# Side-chain swaps in a minibinder against ribosomal protein uL24

The target is large ribosomal subunit protein uL24 from an unclassified Ignavibacteriota bacterium.

Target sequence: MKLKIKKGDTVQVITGVDKGKEGRVLEIYPSKMKVLVEGVNEKIKHEKPSQQNQQGGRVTKSAPLHYSNVKLIQSK

Starting binder sequence: GNGGEEEDDEYVYLSDEQLRELIRYIINRGMDEGVSPRETFRYVYDLIEMDERELYRIFLEVLREVEEERRRR

The two are predicted to dock like this:
């Protein structure tokens, strides 16, 4: 069975705290049945200054959503 | 990729178990939100590329399972 949503499609979030937001699918994670949607499910992480990250501070990262949390708006 | 233009239409495929798990999740959410089974199936059909009659048969099987599970609560 084939998922109609693919990388590059535009989807809308239909459940959860981001309900109503729209974005492009940046990545798909088939093993977890999740999609990464641009501008959606963003997490702010507080990183301490370190040798690897001299700036430290807030870093925004999107986290993937389960397939059932979105619907296809536009294929492309 | 190289510098040529390539089709970027890599599709994701679900196993029978993954499909049923997905449908079960969607059905439970629909019941919790008061969505009719008809509307719930429409969403599933718009999400999955599959023969409509086969998908509907699977949907009904899972729906019956969920209804039975909820009766036991």

All structures and binding effects described here are computational predictions, not measurements.

## Tyr25 to His

Swapping Tyr25 to His in the binder's first helix gives a predicted gain. The tyrosine rests against target Ser68, whereas the histidine lies against target His66 and hydrogen-bonds to it. A smaller ring that can donate or accept a hydrogen bond plausibly suits this polar patch. Binder Gln18 also gains a hydrogen bond to the backbone of target Pro30. This variant becomes the working design.

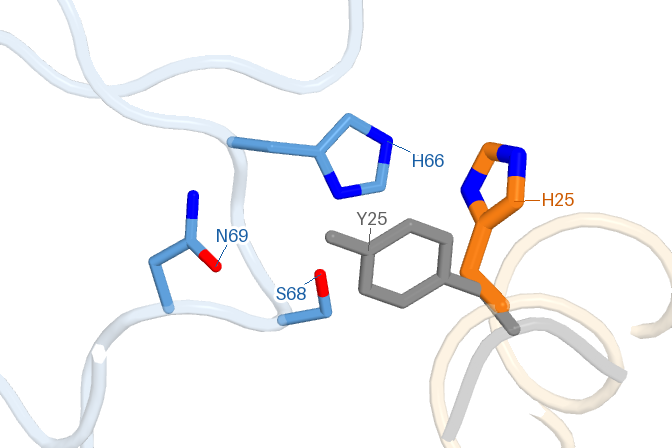
Tyr25 to His near target His66, Ser68 and Asn69, with the old side chain gray, the new one orange and target residues blue. Dashes in these pictures mark polar contacts in a single prediction; the text follows the consensus of the predictions, so the two can differ.

## Arg29 to Leu and Glu49 to Asp

With Arg29 to Leu and Glu49 to Asp, predicted affinity is about the same. In the first helix, Leu29 gives up arginine's contacts with target Ile14 and Thr15 and its hydrogen bond to the Ser68 backbone. In a binder loop, the shorter Asp49 adds a salt bridge to target Lys2. These changes may cancel, and neither swap is kept.

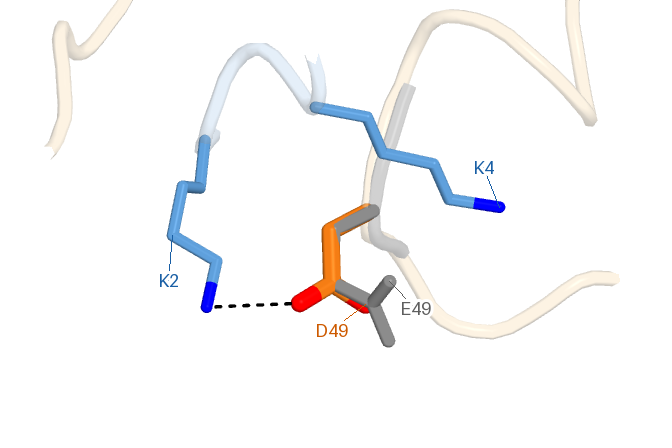
Glu49 to Asp beside target Lys2 and Lys4.

## Gln18 to Lys, Leu22 to Gln and Arg29 to Asn

The variant with Gln18 to Lys, Leu22 to Gln and Arg29 to Asn is expected to be a much weaker binder. All three original residues touch the target from the first helix, but their replacements cannot be placed reliably. Making Leu22 polar could spoil its fit against target Tyr67, and Lys18 adds positive charge near a lysine-rich stretch of the target. Both explanations are conjecture.

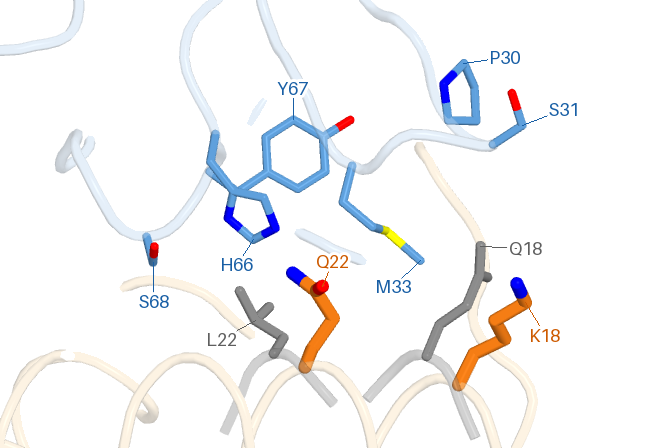
Leu22 to Gln and Gln18 to Lys, with target Pro30, Met33, Tyr67 and Ser68.

## Asn28 to Arg

Changing Asn28 to Arg has essentially no predicted effect. Neither side chain at this first-helix position makes lasting contact with the target, so the added length and charge apparently find no partner. The working design keeps Asn28.

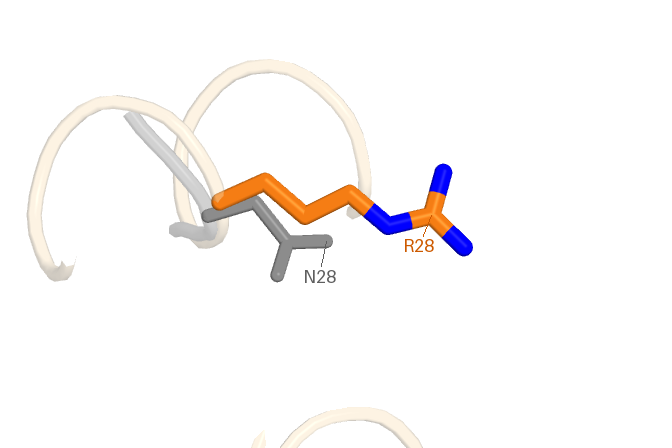
Asn28 to Arg, with no target residue near enough to draw.

## Tyr43 to His

The predicted effect of Tyr43 to His is neutral. From the second helix, tyrosine touches target Ile14, Val70 and Lys71 and hydrogen-bonds to the backbone of Tyr67, Ser68 and Val70. Histidine keeps the Ile14 contact and the Val70 bond and leans on Ser68, which seems enough to match the larger ring. The swap is not adopted here.

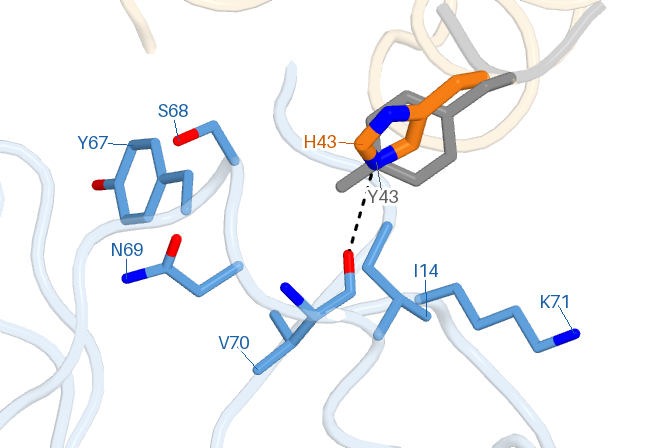
Tyr43 to His among target Ile14, Ser68, Val70 and Lys71.

## Glu21 to Asn and Tyr43 to Trp

Combining Glu21 to Asn with Tyr43 to Trp brings a large predicted loss. Asn21, in the first helix, no longer reaches target Met33. Trp43 still touches target Ile14 but makes none of tyrosine's hydrogen bonds to the target backbone. Since histidine is tolerated, position 43 may need a well-placed polar group more than a large ring, although the swap at 21 could share the blame.

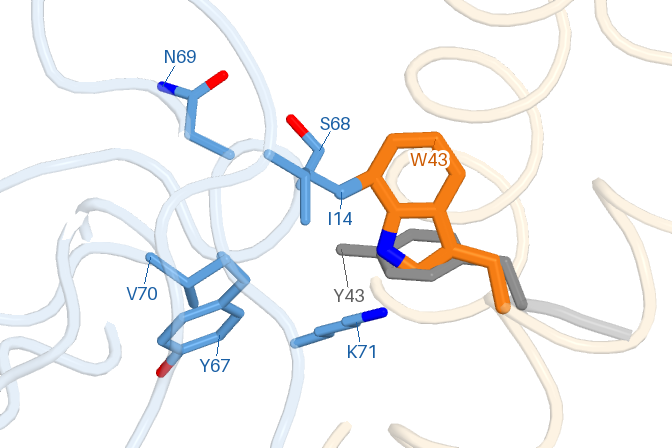
Tyr43 to Trp, shown with target Ile14 and the stretch from Tyr67 to Lys71.

## Leu14 to Ile, Leu22 to Trp and Asp46 to Gln

Predicted affinity is far lower with Leu14 to Ile, Leu22 to Trp and Asp46 to Gln. In the working design, strand residue Leu14 pairs its backbone with target Met1 and touches Leu3. Binder Leu22 sits against target Tyr67 and Ser68, while Asp46, in the second helix, only grazes target Lys4. Tryptophan may be too bulky for its site, but the modelled complex is too uncertain to show a cause.

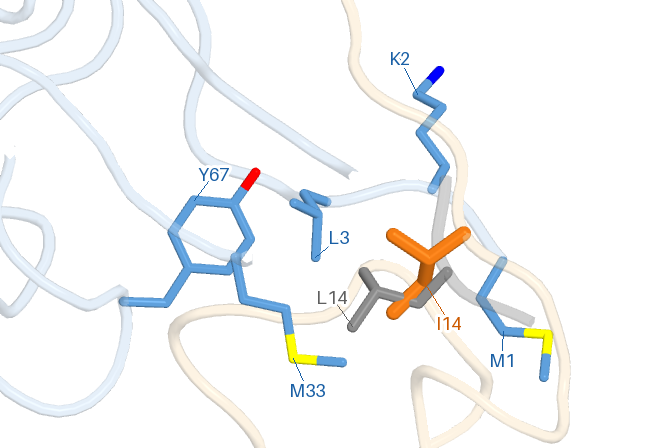
Binder Leu14 to Ile near target Met1, Leu3, Met33 and Tyr67.

## Tyr43 to Lys and Leu47 to Asp

Together, Tyr43 to Lys and Leu47 to Asp have a strongly negative predicted effect. Leu47, in the second helix, normally nestles against target Leu3 and Ile5, a hydrophobic setting where a carboxylate would probably be costly to bury. Lysine at 43 also removes the ring that lies on target Ile14. No dependable bound structure emerges to test either idea.

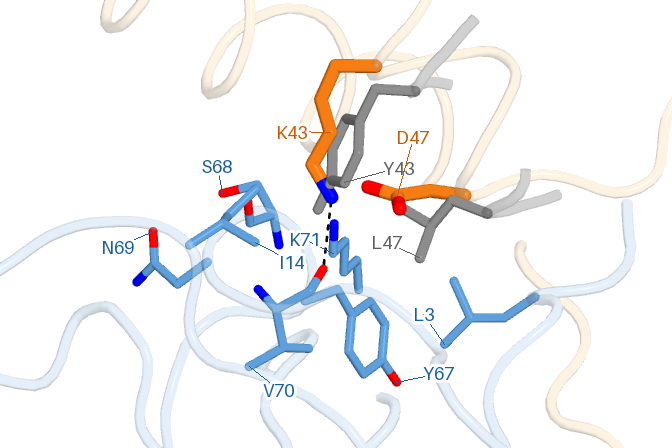
Tyr43 to Lys and Leu47 to Asp, with target Leu3, Ile14 and Val70.

## Tyr43 to His, Asp46 to Asn and Glu49 to Asp

A variant carrying Tyr43 to His, Asp46 to Asn and Glu49 to Asp is expected to be a stronger binder. His43 behaves as before, and Asp49 again forms a salt bridge with target Lys2. Asn46 now lies against target Lys71 and Leu72 and hydrogen-bonds to the Leu72 backbone. Unlike aspartate, its amide can donate a hydrogen bond to a carbonyl.

The other two swaps have each appeared in a neutral variant, which makes Asn46 a tempting explanation, but it is not tested alone and the gain belongs to the combination. All three enter the working design.

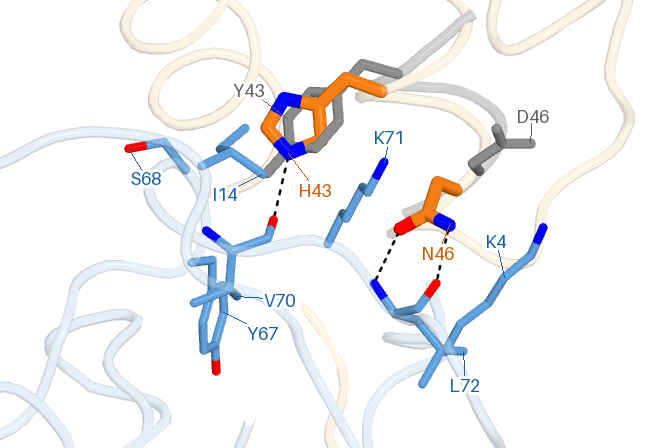
Tyr43 to His and Asp46 to Asn beside target Lys4, Ile14, Val70, Lys71 and Leu72.

## Asp8 to Ser and Val12 to Asn

Asp8 to Ser with Val12 to Asn produces a predicted loss. Loop position 8 has no stable target contact in either form. Val12, on the binder's strand, fits against target Leu3, Ile28 and Pro30, and asparagine keeps only the backbone bond to Leu3. A polar amide probably suits this hydrophobic patch poorly. Binder Tyr11 also loses its contacts, and Asp49 its salt bridge.

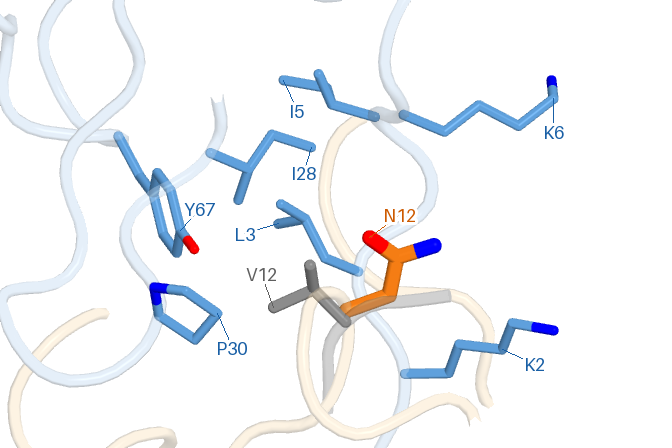
Val12 to Asn facing target Leu3, Ile28 and Pro30.

## Glu10 to Ser, Leu19 to Arg and Asp49 to Asn

After Glu10 to Ser, Leu19 to Arg and Asp49 to Asn, predicted affinity is lower. Asn49 retains the backbone bond to target Lys2 but cannot form the salt bridge. Loop residue Ser10 loses a faint contact with target Lys6, while Arg19, in the first helix, still touches target Met1. Each swap makes the binder more positive, which may be unfavorable beside these target lysines.

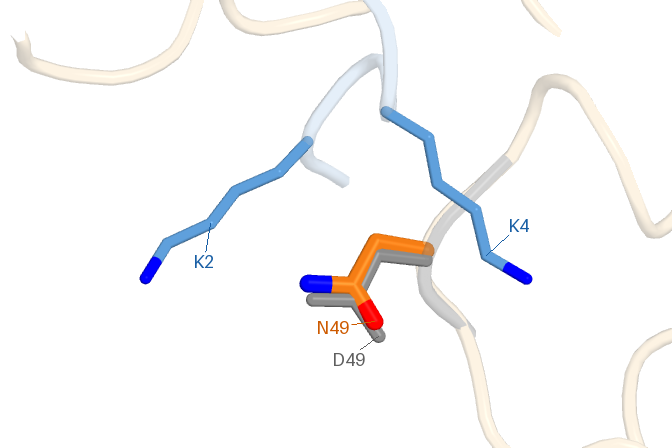
Asp49 to Asn next to target Lys2 and Lys4.

## Tyr11 to Leu, Tyr13 to Gln and Ile48 to Asp

The swaps Tyr11 to Leu, Tyr13 to Gln and Ile48 to Asp lead to a large predicted loss. New contacts do form: in the loops, Leu11 reaches target Lys4 and Asp48 pairs with the backbone of target Lys2. On the strand, Gln13 trades packing for a hydrogen bond to the backbone of target Met1. However, binder Val12 and Leu14 both lose their packing against target Leu3, and Val12 also leaves target Ile28. The added contacts seem a poor exchange for that hydrophobic fit.

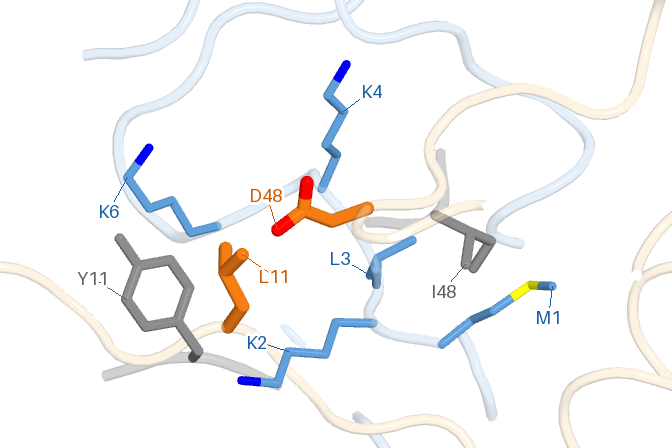
Tyr11 to Leu and Ile48 to Asp along target Met1 to Lys4 and Lys6.

## Gln18 to Glu

Swapping Gln18 to Glu leaves predicted affinity roughly unchanged. Glutamate still rests on target Met33 but loses the hydrogen bond to the Pro30 backbone, as expected when an amide donor is removed. That bond appears dispensable, or the negative charge compensates for it. Gln18 stays.

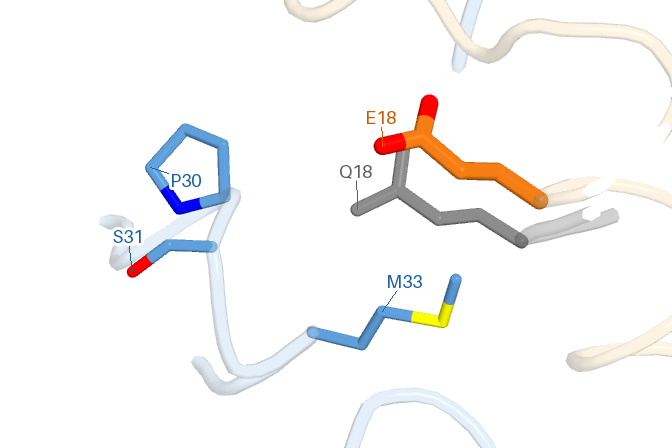
Gln18 to Glu near target Pro30, Ser31 and Met33.

## Arg29 to Leu and Val44 to Ala

For Arg29 to Leu with Val44 to Ala, the predicted effect is positive. Arginine's hydrogen bonds to target Ser68 and Asn69 disappear, while leucine settles against target Ile14 and Thr15, and binder Glu33 gains a hydrogen bond to Thr15. Position 44, in the second helix, has no persistent target contact before or after.

Leucine plausibly suits the nonpolar surface of Ile14. It misses that surface in the earlier, neutral Leu29 variant, so its value may depend on Ala44 or on the swaps adopted since. Both swaps join the working design.

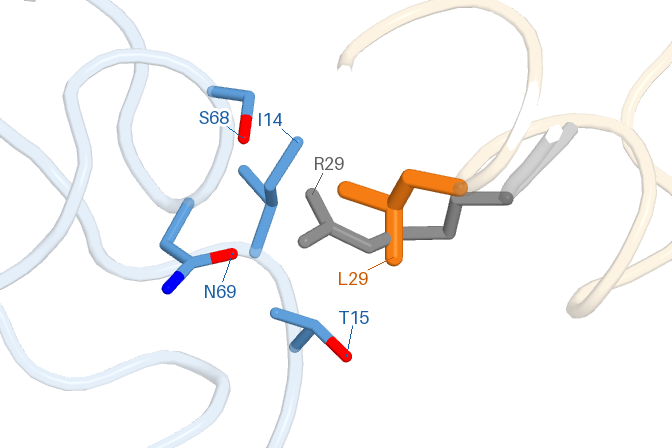
Arg29 to Leu with target Ile14, Thr15, Ser68 and Asn69.

## Glu21 to Met, Asn46 to Ile and Ile48 to Trp

With Glu21 to Met, Asn46 to Ile and Ile48 to Trp, the design is expected to be a far weaker binder. Its position on the target becomes uncertain, so only the old contacts offer clues. Isoleucine has no side-chain group to bond with the backbone of target Leu72, and tryptophan adds bulk where Ile48 merely brushes target Lys2 and Lys4. The swap at 21, beside target Met33, may also contribute.

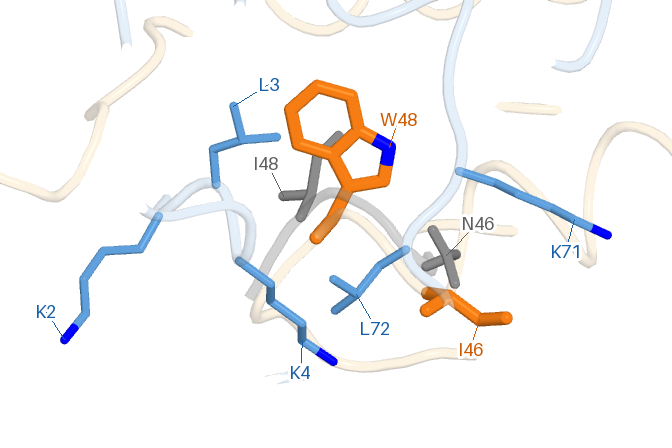
Asn46 to Ile and Ile48 to Trp near target Lys2, Lys4, Lys71 and Leu72.

## Glu10 to Asp

Shortening Glu10 to Asp makes no appreciable predicted difference. Both loop residues carry the same charge and only skim target Lys6. The working design retains Glu10.

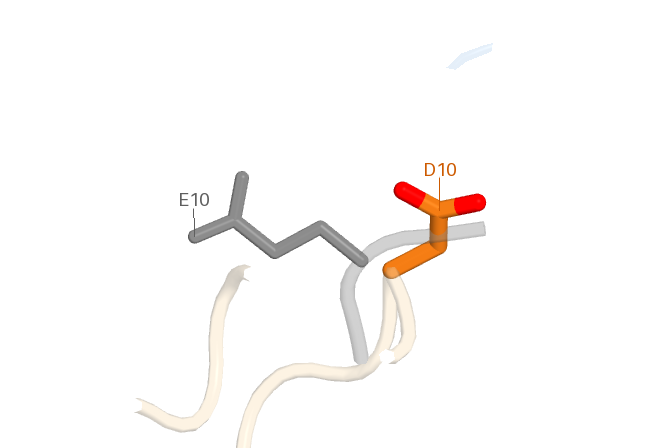
Glu10 to Asp, with no target residue within drawing distance.

## Tyr45 to Arg

Tyr45 to Arg yields neither a predicted gain nor a loss. This second-helix residue hydrogen-bonds to target Lys4 through its own backbone, which likely explains why a very different side chain is tolerated. The swap is set aside.

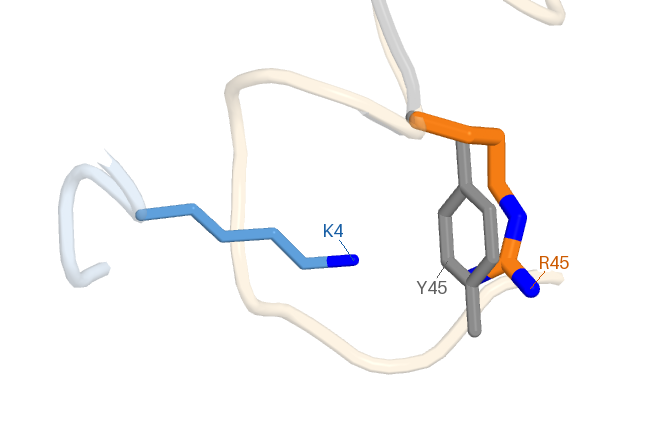
Tyr45 to Arg beside target Lys4.

## Asp9 to Pro, Glu10 to Asp and Val35 to Trp

Predicted affinity holds about level with the loop swaps Asp9 to Pro, Glu10 to Asp and Val35 to Trp. Pro9 loses a marginal contact with target Lys6, and Asp10 keeps one. Trp35 reaches target Ile14, but binder Leu29 shifts off that residue, so one hydrophobic contact may simply replace another. The working design is unchanged.

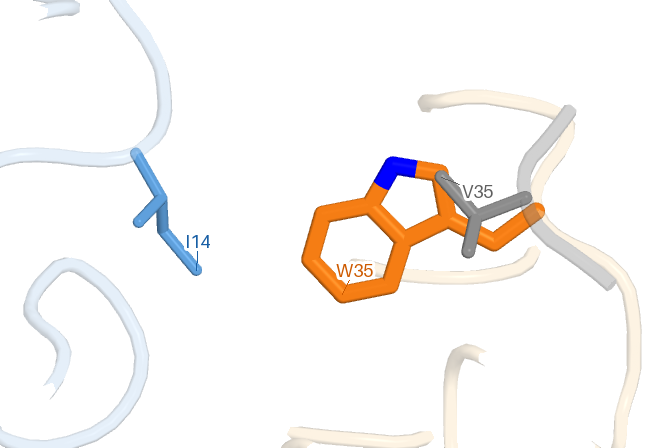
Val35 to Trp next to target Ile14.

## The final design

The best design overall carries Tyr25 to His, Arg29 to Leu, Tyr43 to His, Val44 to Ala, Asp46 to Asn and Glu49 to Asp. It is expected to be a much stronger binder than the starting design, and its interface is modelled with confidence.

Final binder sequence: GNGGEEEDDEYVYLSDEQLRELIRHIINLGMDEGVSPRETFRHAYNLIDMDERELYRIFLEVLREVEEERRRR

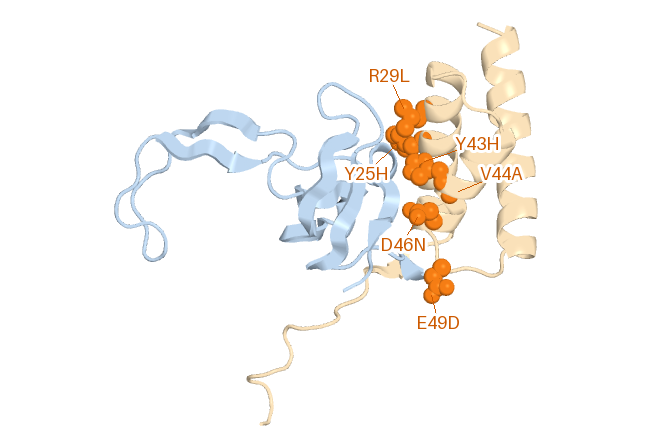
The whole final complex, with the target pale blue, the binder pale orange and side chains that differ from the start as orange spheres.

## What this target wants from a binder

The predictions favor a binder that holds the target's N-terminal segment through backbone hydrogen bonds from positions 12, 14, 45, 47 and 49. Hydrophobic side chains support this pairing, with Val12 against target Leu3, Ile28 and Pro30, and Leu47 against target Ile5. An acidic residue at 49 complements target Lys2.

Along the helices, the favored side chains are moderate in size: Leu22 on target Tyr67, His25 on target His66, and Leu29, in the final context, on target Ile14 and Thr15. Position 43 accepts tyrosine or histidine, both of which bond to the backbone of target Val70, and Asn46 extends that backbone recognition to target Leu72.

The predictions argue against polar residues at 12, 22 or 47, tryptophan at 22, 43 or 48, and added positive charge near the target's lysines, though each warning comes from variants with several swaps. The single swaps at 10, 28 and 45, whose side chains hardly engage the target, offer no predicted benefit.